A minibinder for a Zoogloea DUF86 domain-containing protein

The starting design is a 70-residue minibinder that lays two helices against its target, a DUF86 domain-containing protein from Zoogloea. All structures here are modeled, so every effect on binding is a prediction rather than a measurement.

Target: MSETLRTHPQQALPSPAPLCNRVLREVLLGNLQDAAEAIERCTDGRDMRSVFAFPALRNELLEGLTLMGESARALAAEDKACMPAVDWPAWDALSLLPAGPIREWRERLWDTIQVLVPQTRREVSRYLGRLTDTGTAARH

Starting binder: MKPGRLMTEFYEKVARDLAMLDAAAALGDEEAAEDAKRLRRYRRRVDKANDFWHRMFSGDDDDDDDDDDD

Predicted structure:
Amino acid sequence: MSETLRTHPQQALPSPAPLCNRVLREVLLGNLQDAAEAIERCTDGRDMRSVFAFPALRNELLEGLTLMGESARALAAEDKACMPAVDWPAWDALSLLPAGPIREWRERLWDTIQVLVPQTRREVSRYLGRLTDTGTAARH
Amino acid sequence: MKPGRLMTEFYEKVARDLAMLDAAAALGDEEAAEDAKRLRRYRRRVDKANDFWHRMFSGDDDDDDDDDDD
Repeated sequence: MSETLRTHPQQALPSPAPLCNRVLREVLLGNLQDAAEAIERCTDGRDMRSVFAFPALRNELLEGLTLMGESARALAAEDKACMPAVDWPAWDALSLLPAGPIREWRERLWDTIQVLVPQTRREVSRYLGRLTDTGTAARH
Repeated sequence: MKPGRLMTEFYEKVARDLAMLDAAAALGDEEAAEDAKRLRRYRRRVDKANDFWHRMFSGDDDDDDDDDDD
């Protein structure tokens, strides 16, 4: 009785991916980190109504969420697997939001800012630190 | 279309990274060429998503579509 046919990743699939993926990966992770930082800065000490009432704050918040959402979409599954504490499906669900009424999405965006953004920022910062420390072979 | 500070810094960072990747690609680094292609696609998606979200959250005010719901 043969068990499941588990195929390990092909060697041909990963070129020396750390070098190539490192540049793109660092761009995406850096954007996640920087955008999360900006979102937390512009929402700190404020409630939802205050942020959405001011166009400058609302626009910066939306820019940050756009950057985080598109960075999460572009990030390789291998990198996401290294940050399992991030709710990556929640980022995927956010990218589907534009089809619904704005009132419901405003509350959903606020929950994202309060939970998903800080969670993602923390885990991305930890991962970036590990890449600097343990992936140092690529520095050579 | 008026990018804020966050988007402006993003575009500047991406432009610097693309210049570096394109230079490496011109020297025959095929993986740099592939990364530049992915980064360009990512930038294009960010552009479209930002434009779409901007319209969705601020775009119920059209000048000529005033339906008089006072």

On the binder's first helix, Leu6, Met7 and Phe10 gather around target Leu67, while the nearby backbone hydrogen-bonds to target Glu63. On the second, Tyr42 hydrogen-bonds to target Asn31 and Ser71, and Phe57 rests against target Leu62, Ile102 and Leu109. Each variant is compared with the working design, the best so far.

1. What does E31W/F57M do to the starting design? Prediction: binding is essentially unchanged, so neither swap is kept. Binder Trp31 only grazes target Cys20, which the glutamate touched more fully. Binder Met57 meets target Arg58 in place of the phenylalanine's hydrophobic partners, a loss with no evident net cost.

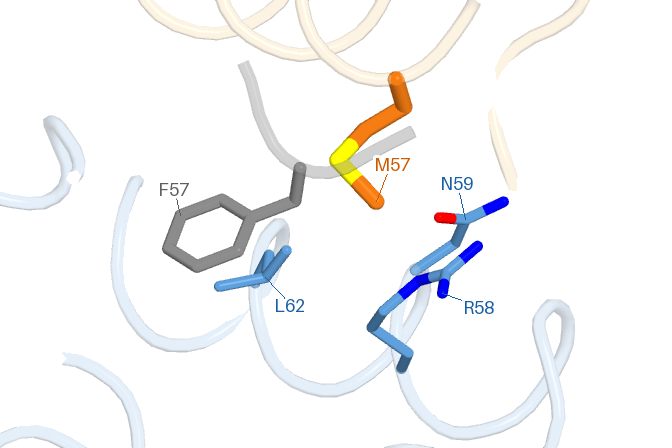
F57M near target Arg58, Asn59 and Leu62, with the old binder overlaid on the new pose: old side chain gray, new one orange, target residues blue. Each close-up shows one of several predicted models, with close polar atoms joined by dashes; the text counts only contacts that most of the models share.

2. How does Y42H fare? Prediction: the swap is computed to be favorable and enters the working design. Binder His42 keeps the tyrosine's contacts with target Leu28, Glu70 and Ser71 and its hydrogen bond to Asn31, but loses the bond to Ser71. Binder Leu6 gains target Asp34. The smaller ring may sit more comfortably, though the contacts do not establish why.

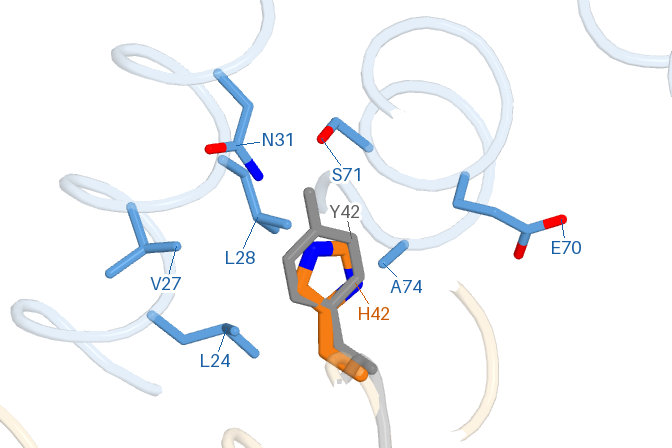
Y42H among target Leu28, Asn31, Glu70 and Ser71.

3. What follows from F10Y/L21E/V46I/M56E? Prediction: affinity decreases, and the set is dropped. Binder Tyr10 and Glu21 keep their predecessors' partners, and Ile46 adds target Thr66. Binder Glu56 loses methionine's contacts with target Ala99 and Trp105. Putting charges beside nonpolar Val23 and Trp105 of the target could be costly, but no swap is isolated.

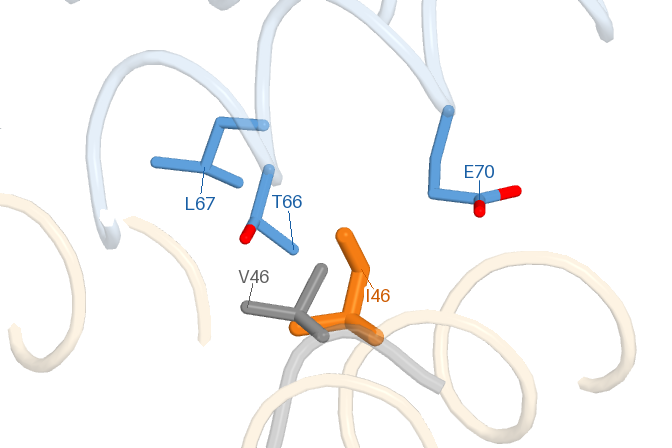
V46I beside target Thr66, Leu67 and Glu70.

4. Does M1Q/M7R alter binding? Prediction: the pair is tolerated without gain and is not kept. Binder Gln1 lets go of target Asn59. Binder Arg7 forms a salt bridge with target Glu63 but gives up methionine's contact with Leu67, perhaps an even trade.

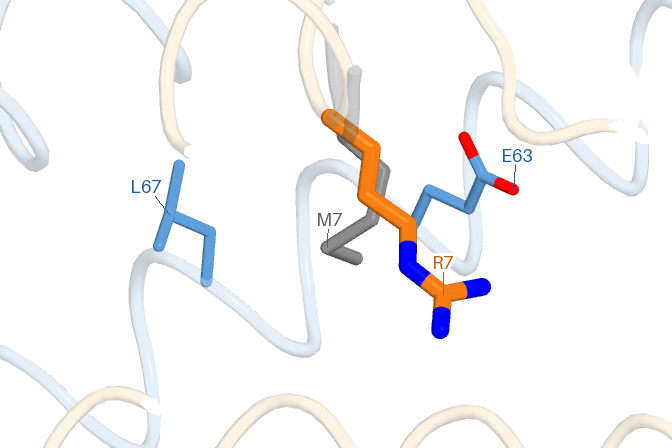
M7R with target Glu63 and Leu67.

5. And F52L? Prediction: affinity holds steady, so binder Phe52 stays. The phenylalanine touches target Ala99, whereas leucine touches Leu97. One nonpolar contact replaces another, suggesting that an aromatic ring is unnecessary here.

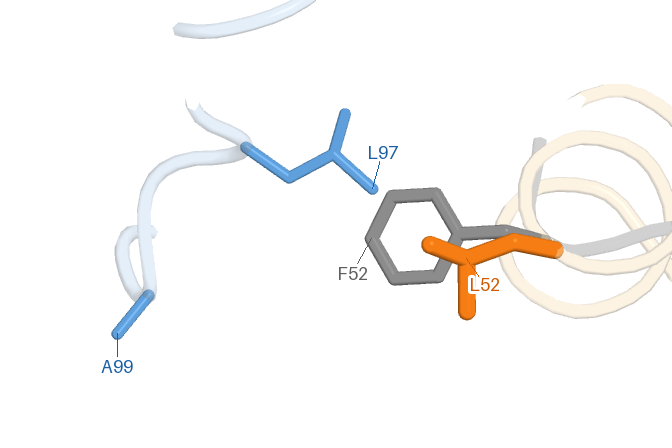
F52L near target Leu97 and Ala99.

6. Where does L6F/D60N lead? Prediction: binding is much weaker, and both swaps are discarded. Binder Phe6 keeps target Ala35 but exchanges Asp34 and Leu67 for Ala38, Glu60, Glu63 and Gly64. The larger ring may fit poorly between these target helices. Binder position 60 has no lasting contact either way, though losing its charge could matter indirectly.

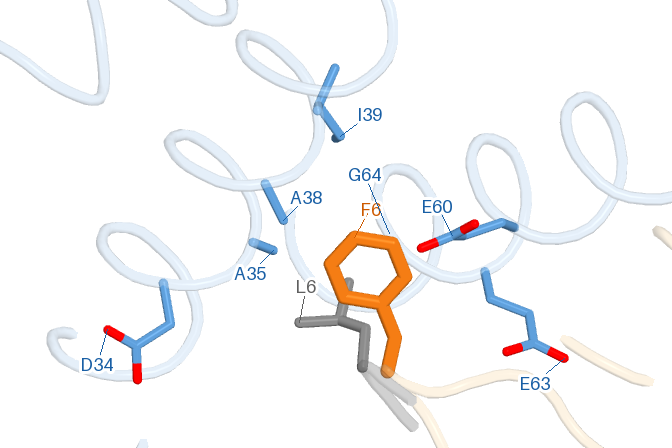
L6F among target Ala35, Ala38, Glu60, Glu63 and Gly64.

7. What is the effect of E31V/V46Y? Prediction: the pair is computed to be unfavorable and is left behind. Binder Val31 loses a faint contact with target Cys20. Binder Tyr46 hydrogen-bonds to the target's Glu63 backbone and reaches Thr66 but leaves Glu70, while binder Met7 loses target Leu67. The bulky ring may disturb its neighbors.

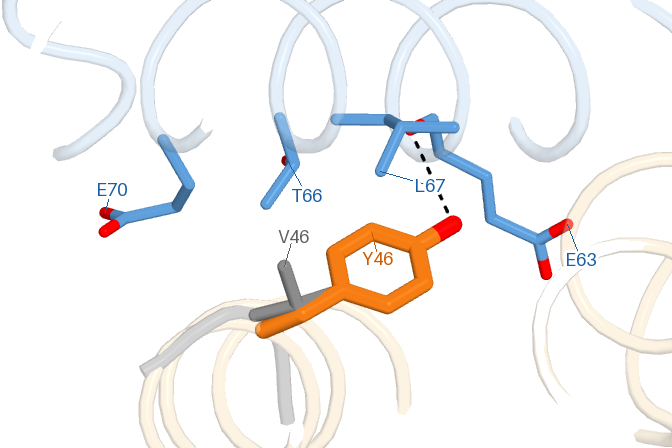
V46Y with target Glu63, Thr66, Leu67 and Glu70.

8. How about V46P/D60G? Prediction: affinity decreases sharply, so the working design stands. Binder Pro46 retains only target Glu70, and both it and binder Met7 lose target Leu67. Proline lacks a backbone hydrogen-bond donor and may distort the helix. Binder Gly60 makes no stable contact, but its contribution cannot be separated.

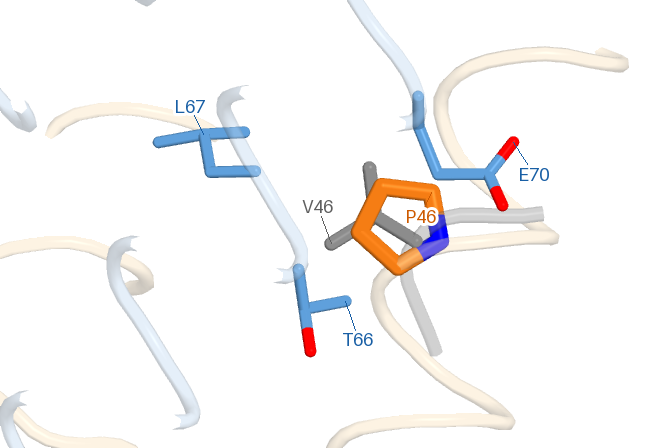
V46P beside target Thr66, Leu67 and Glu70.

9. What happens with N50K? Prediction: the swap is neutral and is not adopted. Binder Lys50, like the asparagine, only brushes target Glu63 and Thr66. No salt bridge forms despite the nearby acid.

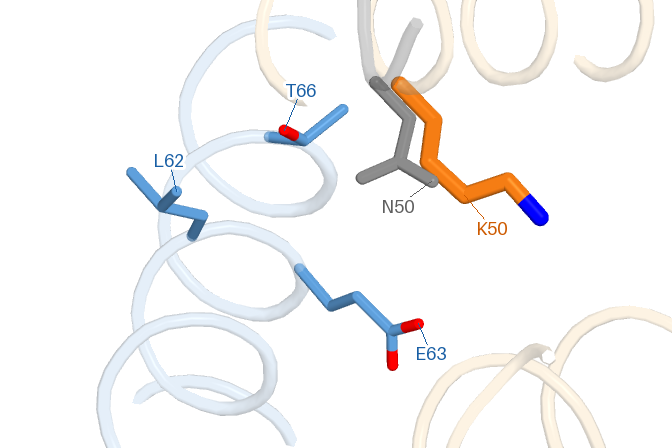
N50K near target Leu62, Glu63 and Thr66.

10. Does E31K make a difference? Prediction: binding stays about level, and binder Glu31 remains. Lysine makes fuller contact with target Cys20, but this site seems largely indifferent to the charge reversal.

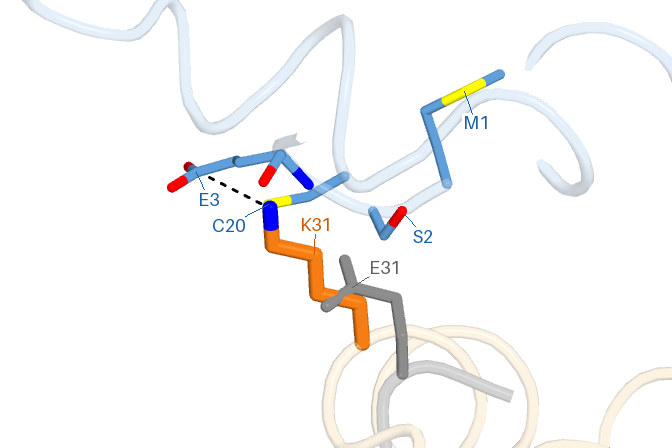
E31K near target Cys20.

11. What comes of D35E/D68L? Prediction: binding is stronger, and both swaps are carried forward. Binder Asp35 only skimmed target Cys20, Asn21 and Val23. The longer Glu35 settles against Cys20 and hydrogen-bonds to the backbone of target Leu24. That reach plausibly helps, although binder Leu68, which has no stable contact, could act indirectly.

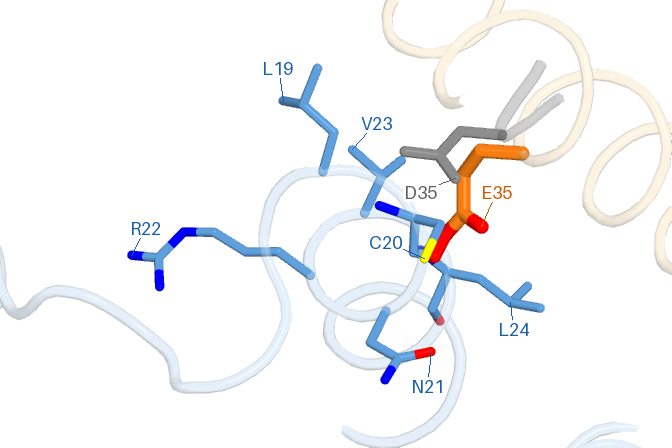
D35E alongside target Cys20, Asn21, Val23 and Leu24.

12. How does R38K/N50H/F52E/S58F compare? Prediction: the set is advantageous and joins the working design. Binder Ser58 had no lasting partner, but Phe58 lies against target Pro55, Arg58, Asn59 and Leu62. Binder His50 also reaches Leu62, and Trp53 gains target Leu65. Binder Lys38 keeps target Leu24, while Glu52 trades target Ala99 for a glancing touch on Leu97. Broader hydrophobic burial is a likely explanation, though no swap earns individual credit.

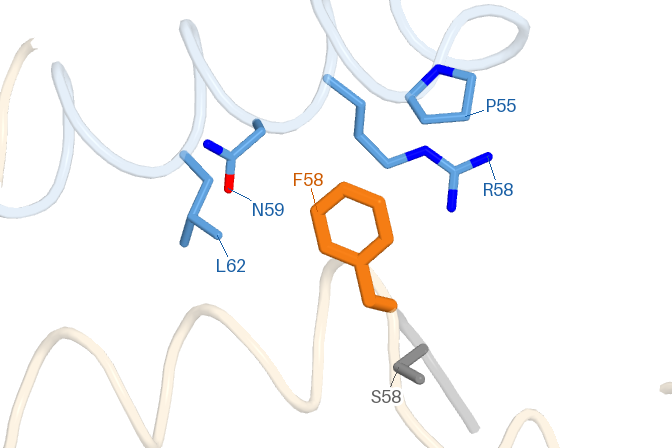
S58F with target Pro55, Arg58, Asn59 and Leu62.

13. What does E35K/F57Q bring? Prediction: the pair is damaging and is set aside. Binder Lys35 touches target Val23 but loses the hydrogen bond to Leu24. Binder Phe57 had nestled among target Phe52, Arg58, Leu61, Leu62, Trp105 and Leu109, with backbone hydrogen bonds to Arg58 and Arg106. Gln57 only skims this pocket, and the binder shifts position. Polar glutamine probably suits the pocket poorly, though either swap may contribute.

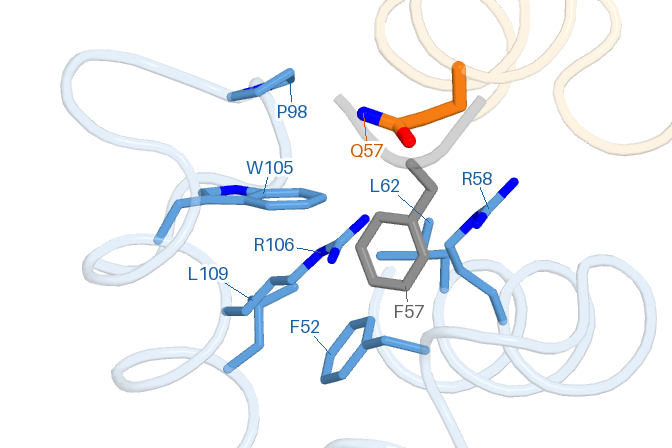
F57Q among target Phe52, Arg58, Leu62, Trp105 and Leu109.

14. What about F10Y/R45G? Prediction: affinity hardly moves, and neither swap is retained. Binder Tyr10 meets target Asn31 and Leu67 just as phenylalanine does. Binder Arg45 was only grazing target Glu70, as glycine does, so its side chain appears dispensable.

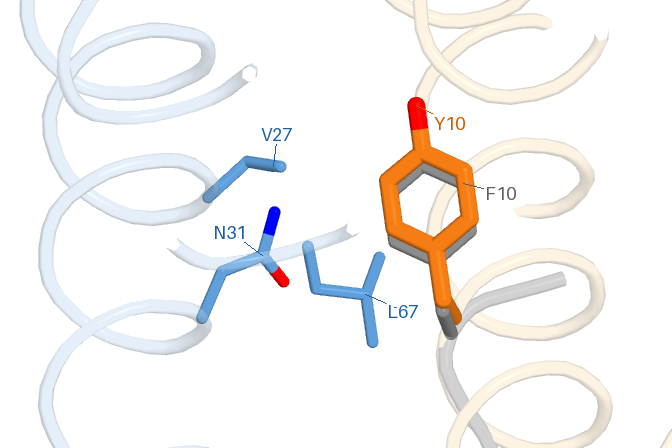
F10Y with target Val27, Asn31 and Leu67.

15. How does binding respond to L39V/R45K/E52K/F58W? Prediction: the set is tolerated, leaving the working design as it is. Binder position 39 moves from target Val27 to Leu24, and both new lysines remain peripheral. Binder Trp58 keeps target Pro55 and Arg58 but loses Asn59 and Leu62, while binder His42 regains a hydrogen bond to target Asn31. These changes may offset each other.

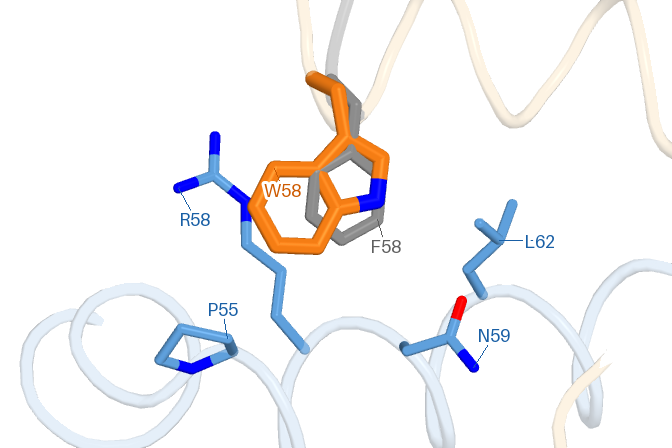
F58W near target Pro55, Arg58, Asn59 and Leu62.

16. What results from H42F/W53L/H54M/M56Y? Prediction: binding is comparable despite a shifted pose, and the swaps are not kept. Binder Phe42 adds target Ser71 and Ala74 to histidine's contacts. Binder Leu53 keeps target Leu62 but trades Leu65, Trp105 and Leu109 for Leu96 and Leu97. Binder Met54 loses target Leu62, and Tyr56 exchanges target Trp105 for Pro98. This nonpolar surface seems to accept more than one arrangement.

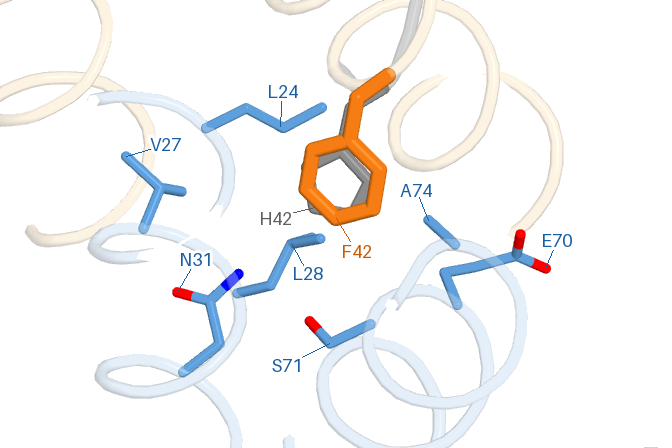
H42F among target Leu24, Leu28, Glu70, Ser71 and Ala74.

The best design overall is variant 12, carrying D35E/R38K/Y42H/N50H/F52E/S58F/D68L. Its predicted binding is much stronger than the starting design's, and its interface is modeled with confidence.

Final binder: MKPGRLMTEFYEKVARDLAMLDAAAALGDEEAAEEAKKLRRHRRRVDKAHDEWHRMFFGDDDDDDDDLDD

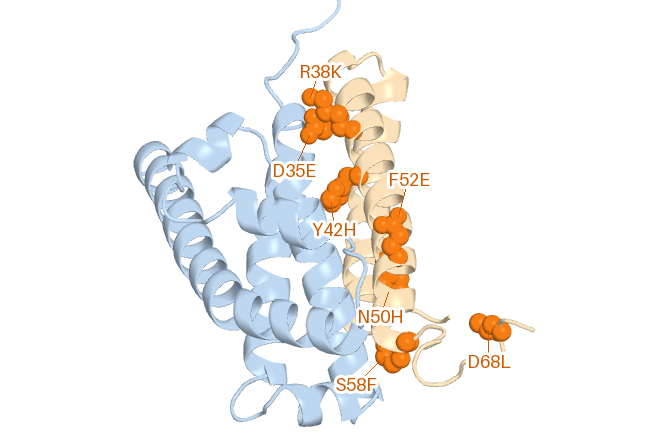
The final complex, with the target pale blue, the binder pale orange and side chains that differ from the start as orange spheres.

What does this target want? The predictions favor large, mostly hydrophobic side chains at binder positions 53, 56, 57 and 58, covering the target surface around Leu62, Trp105 and Leu109. They also favor histidine over tyrosine at binder position 42, against target Leu28 and Glu70, and glutamate at 35, within reach of the target's Leu24 backbone. Binder Leu6, Met7 and Phe10 support the first helix near target Glu63 and Leu67, while binder positions 31, 45 and 52 appear permissive.

The predictions disfavor variants that replace binder Val46 with larger residues or proline, enlarge Leu6, alter Asp60, put lysine at 35, or place glutamate at 21 or 56 or glutamine at 57. Each of these came with other swaps, so they are changes to avoid provisionally.